Fitting a minibinder to a bacterial transporter's ATP-binding protein

A phenylalanine on a short helix is the landmark of this site, with a second phenylalanine one turn away, a proline-rich loop next door and an arginine on a nearby strand. The target is the glycerol-3-phosphate ABC transporter ATP-binding protein of Pseudomonas syringae group genomosp. 2.

Target sequence: MILNKGHVEQIGTPTDIYDQPASIFVASFIGTPPMNLLPVHCLDDNVLILADGQRLPIKLGIASNRTGKWLMGLRPETVVLGQTGVTATVESSENLGSHSLLYCQLAGTRCVVSLAERQHLMPGTQIRLAIHPAPLLFDIESGQRQLVSFSQTTK

Starting 90-residue minibinder: SSEELDRIVDEASEEELLDILREIKDRLRRGEDPEEQARLARRAIRRLGFFPQQAEVFLHIVESKNGEERFNSFIDALREKLRKRREAAQ

Predicted complex (target, then binder):
């Protein structure tokens, strides 16, 4: 159970709260580092779009709202450094022994990626981040998690 | 002047940093110098020892139309985390 000024923010097991935070408030204070929250919007084709115009390989299903704005939630460990995906810029890195944290800017938002192995990337380096095809979405005004369905994007 | 503002943030106490975040919120809502205020907010959050994600949520809450209650709750959460850090250090 997570409280905010005496109000119940979320009830659930620790795993449920970590995996499915009910709001950006819970998301921003659960986990170390906490969940990344990236502005996204959607146009007529239901494809999610980052604030810098990069199109994600993530498409909302027919039952979901189209044309809208959200915060997309991505845990630092579910974003993978790779050869494809969205472009981000490295700001710094931190070695934690068993893993490392990569501090980067993605579409104007500062975020953190947790890497399973040590990476030595210079500040200013552009990288590619593969994003999980079913992220969490939070309503941009209320900050509450939205129950959405996703359809398969082209492979 | 950016260097003077950075110095103010760098030299501020924890309580002063929370006051600075409230001033930043007020300036952003008035449309005053948004890029500089966002930069200062990120610096202040980092000075308090928090992750970039908290700074991004702060900036988002400030932009929201119904954000005053959410802003106060966010600041209270930061203050509570800082209190727990002090207790753990003793």
């Amino acid at each position: 159970m997570i409280l905010n000024k005496g109000h119940v923010e979320q009830i659930g097991t620790p795993t449920d709260i970590y995996d499915q935070p009910a709001s950006i408030f819970v998301a921003s204070f659960i986990g170390t580092p906490p969940m990344n929250l990236l502005p996204v919007h959607c146009l007529d084709d239901n494809v999610l779009i980052l604030a810098d115009g990069q199109r994600l390989p993530i498409k909302l299903g027919i039952a979901s709202n189209r044309t809208g704005k959200w915060l997309m939630g991505l845990r630092p460990e579910t974003v993978v450094l790779g050869q494809t995906g969205v472009t981000a810029t490295v700001e710094s890195s931190e070695n934690l022994g068993s893993h490392s944290l990569l501090y980067c800017q993605l579409a104007g938002t500062r975020c953190v990626v947790s890497l399973a192995e040590r990476q030595h990337l210079m500040p200013g380096t552009q990288i590619r981040l593969a994003i999980h095809p079913a992220p969490l979405l939070f309503d941009i005004e209320s900050g509450q998690r939205q129950l959405v369905s996703f359809s398969q994007t082209t492979k | 002047s950016s260097e003077e503002l950075d110095r103010i943030v760098d030299e501020a106490s924890e309580e002063e940093l929370l006051d600075i975040l409230r001033e930043i919120k007020d300036r952003l809502r008035r449309g005053e110098d948004p890029e500089e205020q966002a930069r200062l907010a990120r610096r202040a959050i980092r000075r308090l020892g928090f992750f970039p994600q908290q700074a991004e949520v702060f900036l988002h809450i400030v932009e929201s139309k119904n954000g005053e209650e959410r802003f106060n709750s966010f600041i209270d959460a930061l203050r509570e985390k800082l209190r727990k850090r002090r207790e753990a250090a003793q």

The structures here are predictions, and every change in binding is a computer model's judgment of them, with nothing measured.

The landmark is the target's Phe29, and its neighbor is Phe25. The binder's fifth helix lies over this pair, while its fourth runs past target Pro34 and Arg110. Each mutant is built on the best design so far, called the reference, and compared with it.

What does Q54N do? The binder's Gln54, in the fourth helix, hydrogen-bonds to the backbone of target Ser28. Predicted binding is sharply reduced. Asparagine keeps the bond, though binder Glu56 stops resting against target Arg110. The shorter side chain may tug the helix out of position, but the contacts hardly explain so large a loss.

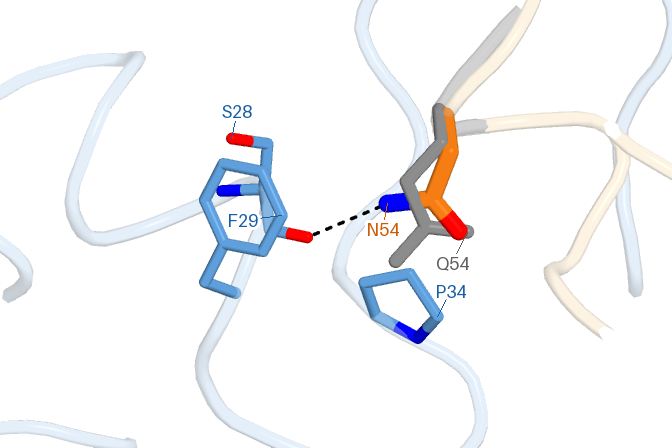
Q54N beside target Ser28, Phe29 and Pro34, with the old side chain in gray, the new one in orange and the target's residues in blue. Only one of the repeated predictions is pictured each time, with dashes for its possible hydrogen bonds; some don't hold up in repeat predictions, and the text doesn't count them.

How do R42V and F74Y fare together? Binder Arg42, in the third helix, lies against the like-charged target Arg110, and binder Phe74, in the fifth, touches target Phe29. Predicted binding is reduced. Valine removes the charge conflict, binder Glu56 gains a salt bridge to Arg110, and the tyrosine reaches both target phenylalanines. Only binder Lys81's contact with Phe29 goes, so the cause is unclear.

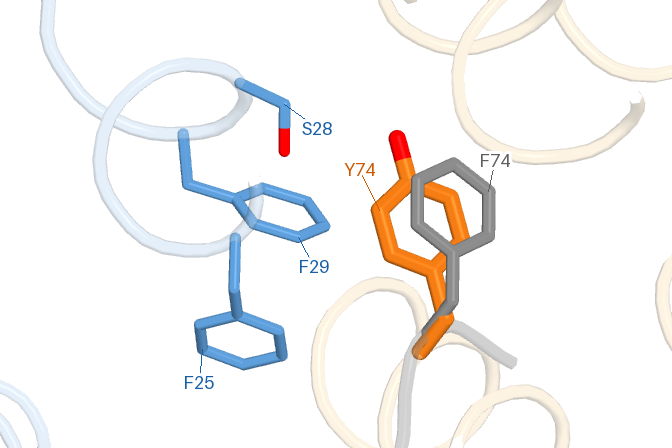
F74Y with target Phe25, Ser28 and Phe29.

What about Q54Y with E56N? Gln54 bonds to target Ser28, while Glu56, also in the fourth helix, lies along target Thr109 and Arg110 and bonds to the latter's backbone. The pair leaves predicted binding much reduced. Both bonds survive and the tyrosine reaches target Phe29 and Pro34, but the asparagine loses glutamate's packing, and binder Ala77 and Leu78 lose contacts with the phenylalanines. The binder seems to shift.

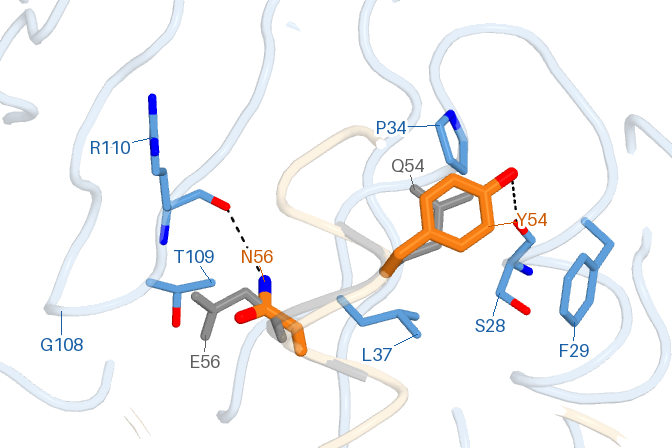
Q54Y and E56N with target Ser28, Phe29, Pro34, Thr109 and Arg110.

What happens with P52K and A77V? Binder Pro52, at the start of the fourth helix, nestles against target Tyr103, Arg110 and Val112, and binder Ala77 faces the phenylalanines. Predicted binding is heavily reduced, and the model cannot place the binder reliably. A long, charged lysine could disrupt the proline's snug fit, or valine could crowd the rings.

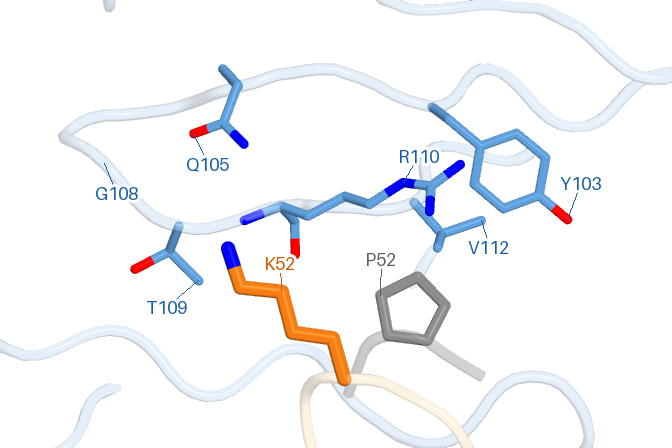
P52K with target Tyr103, Arg110 and Val112.

Where do R42E and F51Y lead? Arg42 sits by target Arg110, and binder Phe51, in the loop before the fourth helix, covers target Thr32, Pro33 and Pro34. They lead to greatly reduced predicted binding. Glutamate forms a salt bridge with Arg110 and tyrosine keeps the loop contacts, while binder Glu56 loses its packing against Arg110. Perhaps the glutamates compete or the hydroxyl fits poorly, but the contacts do not settle it.

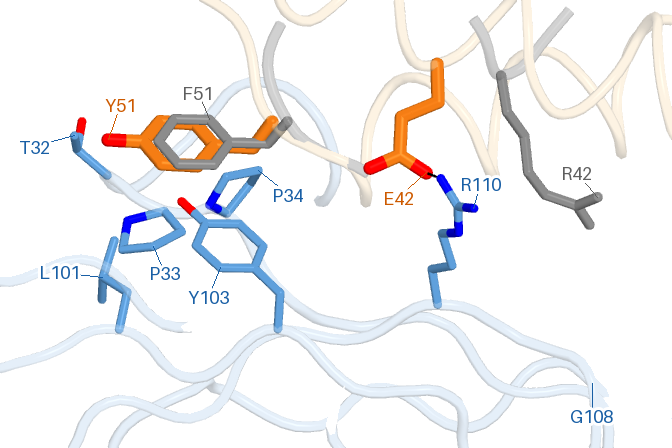
F51Y and R42E with target Thr32, Pro33, Pro34 and Arg110.

And Q54R with E56P? These replace the binder residues bonded to the backbones of target Ser28 and Arg110. Predicted binding is again steeply reduced, with no dependable bound structure. Proline inside a helix breaks its hydrogen bonding, a plausible cause, although the bulky arginine may contribute.

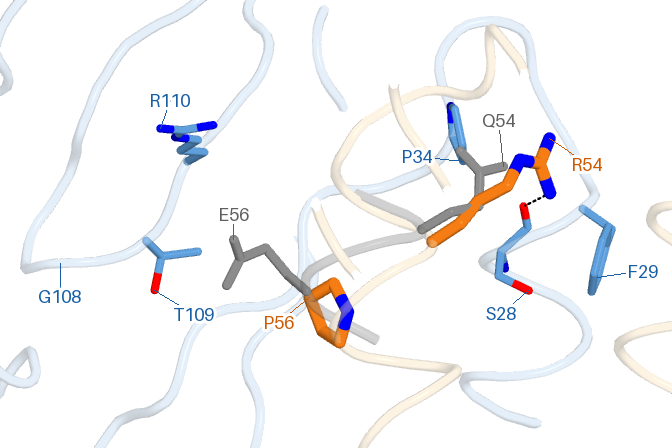
Q54R and E56P with target Ser28, Phe29, Thr109 and Arg110.

How does the binder take E56T and R70T? Glu56 lies along target Thr109 and Arg110, and binder Arg70, in the fifth helix, bonds to the backbone of target Glu141. The result is reduced predicted binding. Both bonds vanish, and the threonines only graze target Leu37 and Phe25, respectively. They are probably too short to reach the old partners.

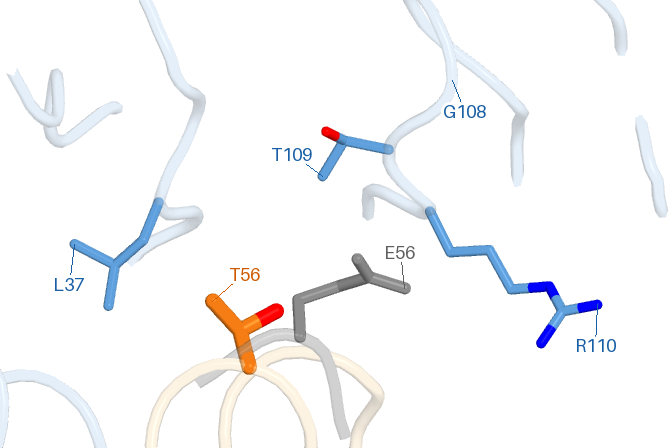
E56T with target Leu37, Thr109 and Arg110.

What comes of R42E with P52D? Both original residues touch target Arg110, and Pro52 also meets target Tyr103 and Val112. Predicted binding is reduced by a wide margin, and the binder's position becomes uncertain. Two acids might seem to suit an arginine, but aspartate, like lysine before it, brings charge to a largely nonpolar spot. Neither proline replacement is tested alone.

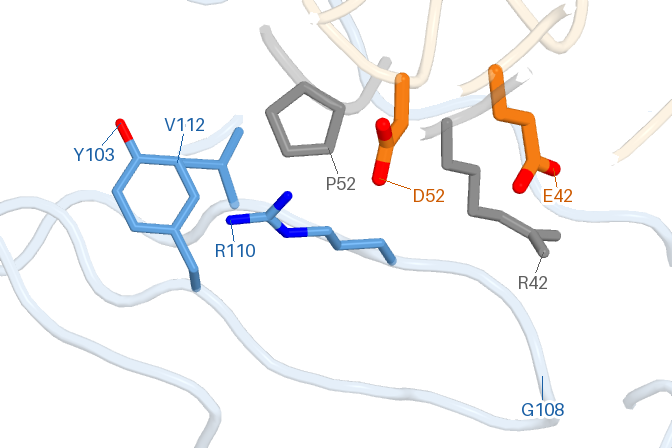
P52D and R42E with target Tyr103, Arg110 and Val112.

What does A77G change? The methyl group of Ala77, in the fifth helix, presses on target Phe25 and Phe29. Predicted binding is improved, and this mutant becomes the reference. Glycine only brushes the rings. Binder Val57 moves from target Ser28 to Leu37, and binder His60 gains target Pro39 while losing its bond to Ile140. Removing the methyl probably lets the helices settle differently, outweighing glycine's usual cost to a helix.

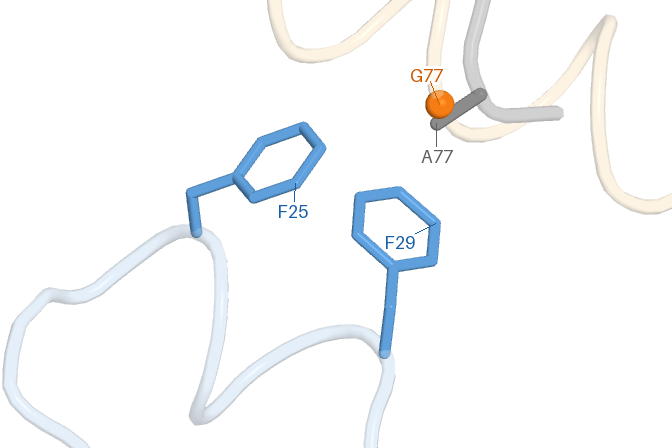
A77G with target Phe25 and Phe29.

What do I61L and R70L bring? Binder Ile61, in the fourth helix, has no lasting target contact, and Arg70 now bonds to the backbone of target Ile140. They bring improved predicted binding, and both join the reference. Leu61 still has no regular partner, but Leu70 rests on target Ser142 and Gly143. Binder His60 bonds to target Leu37's backbone, and binder Phe74 reaches target Ser28. Closer packing may be responsible, though the credit cannot be divided.

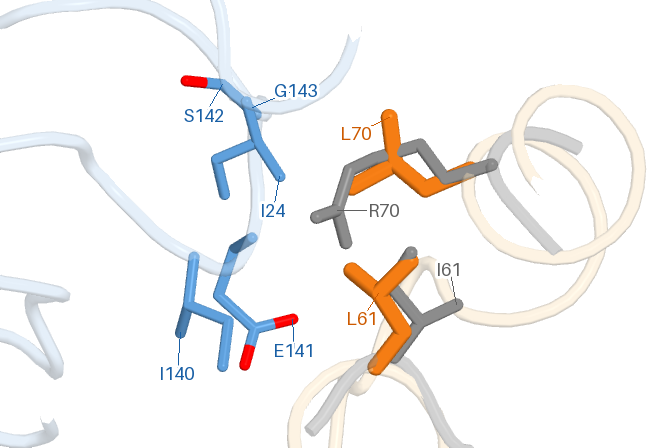
R70L and I61L with target Ile24 and the stretch from Ile140 to Gly143.

How about Q54L and N66T? Gln54 holds its bond to target Ser28, and Asn66, in the loop between the fourth and fifth helices, makes a backbone hydrogen bond with target Glu141. Predicted binding is reduced. Leucine touches Ser28 and Phe29 without bonding, and threonine merely skims Ile140 and Glu141. The new nonpolar contacts apparently fail to repay the lost bonds.

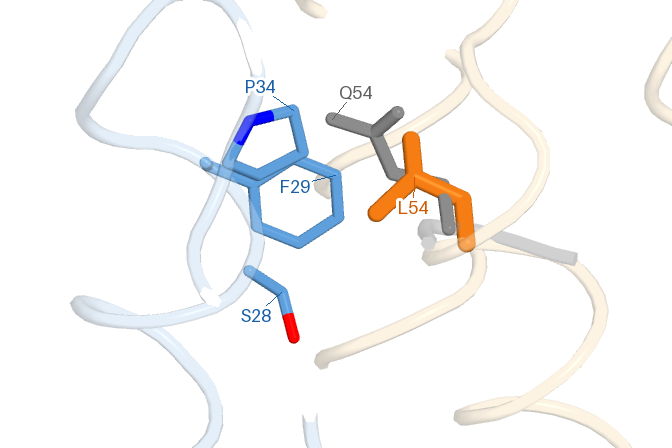
Q54L with target Ser28, Phe29 and Pro34.

What does E56I do alone? Glu56 still lines target Thr109 and Arg110 and bonds to Arg110's backbone. Here predicted binding is severely reduced. Isoleucine turns to target Leu37, binder Arg42 leaves Arg110, and binder Gln53 leaves target Val112. Glutamate's length and polar tip together seem to hold this edge in place, which fits the other replacements at this position.

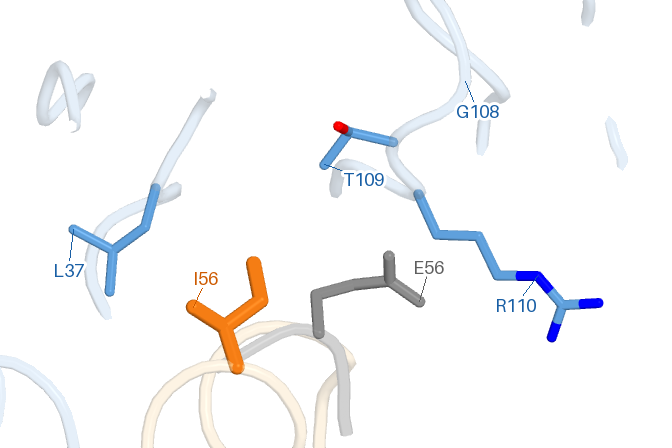
E56I with target Leu37, Thr109 and Arg110.

What follows from F71V and S73R? In the fifth helix, Phe71 makes no consistent target contact, and Ser73 lightly touches target Asn4 and Phe25. Predicted binding is improved, so the reference takes both. Val71 stays out of contact, while Arg73 forms a salt bridge with target Glu9 and lies against Phe25. Binder Leu70 leaves Ser142 and Gly143 and joins Phe74 on Phe25, and binder Leu61 meets target Ile24. Arginine's reach is an appealing explanation, but valine may help reseat the helices.

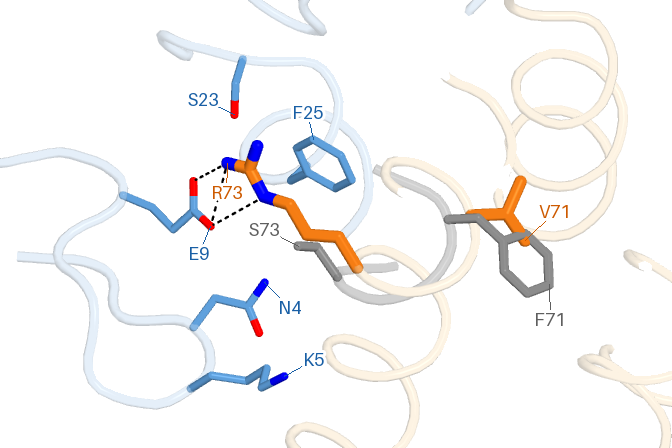
S73R and F71V with target Asn4, Glu9 and Phe25.

What is the effect of F51L and L70V? Phe51 spans target Thr32 through Pro34, and Leu70 touches target Phe25 and Glu141. Predicted binding is strongly reduced. Leu51 retains only Pro33, Val70 slides to target Ser142 and Gly143, and binder Gln53 loses its bond to target Asn36. The smaller side chains probably leave both patches underfilled.

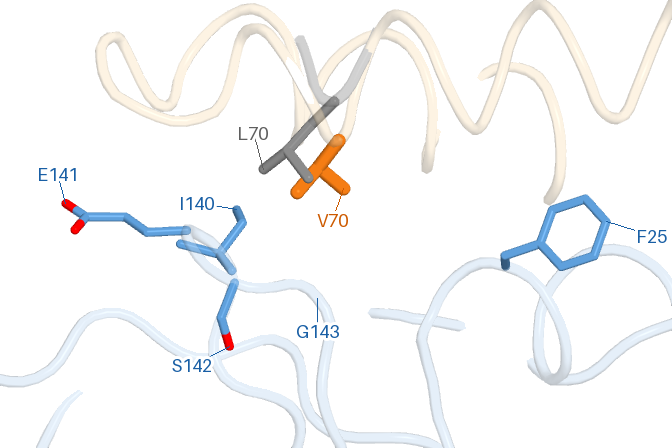
L70V with target Phe25, Glu141, Ser142 and Gly143.

How do S64Q and N66L play out? In the binder's connecting loop, Ser64 hydrogen-bonds to target Ile140's backbone and to Glu141, and Asn66 bonds to Glu141's backbone. This mutant has reduced predicted binding. Both new side chains touch the target loop, but the bonds disappear, as does one from binder Lys65. Small polar residues seem better suited to this close approach.

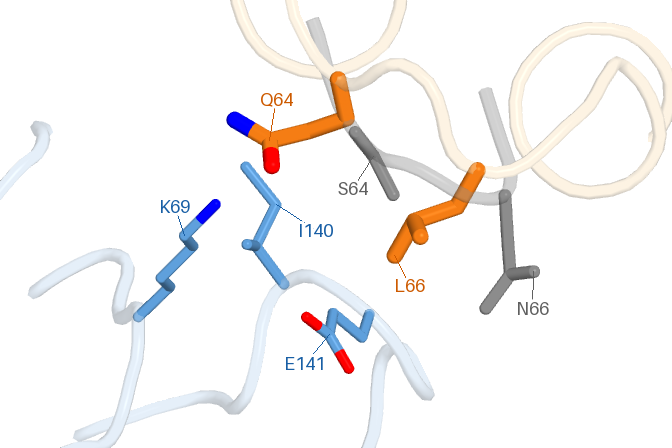
S64Q and N66L with target Ile140 and Glu141.

The best design overall carries I61L, R70L, F71V, S73R and A77G. Its predicted binding is greatly improved over the start, and its interface is modelled with confidence.

Final sequence: SSEELDRIVDEASEEELLDILREIKDRLRRGEDPEEQARLARRAIRRLGFFPQQAEVFLHLVESKNGEELVNRFIDGLREKLRKRREAAQ

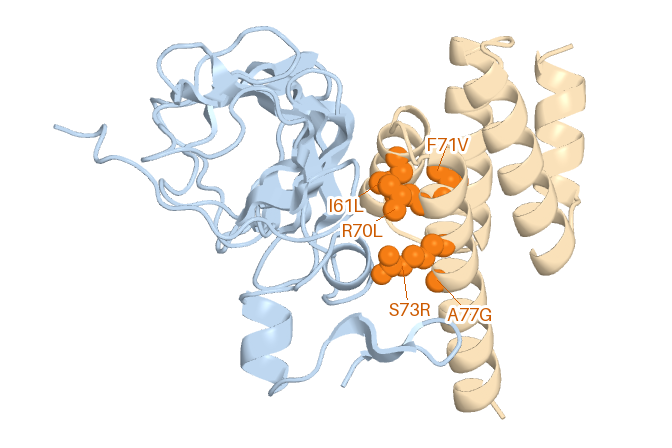
The final complex, with the target in pale blue, the binder in pale orange and side chains that differ from the start as orange spheres.

The predictions favor a binder that surrounds target Phe25 and Phe29 with nonpolar groups, here Leu70, Phe74 and Leu78, and leaves room with glycine at 77. They also favor, as part of paired mutations, a long positive side chain at 73 reaching target Glu9 and leucine at 61 near target Ile24.

Elsewhere, they favor keeping binder Phe51 over the proline-rich loop, compact Pro52 against target Tyr103 and Val112, and Gln53 bonded to target Pro34 and Asn36. Single mutations support glutamine at 54 for target Ser28 and glutamate at 56 for target Arg110's backbone. Small polar residues at 64 and 66 suit target Ile140 and Glu141.

The changes to avoid, by these predictions, are charge at 52, shorter side chains at 54 or 56, and greasy replacements for hydrogen-bonding residues at 54, 56 and 66. Even relieving the like-charge pairing of binder Arg42 with target Arg110 brings no predicted gain in any combination tried.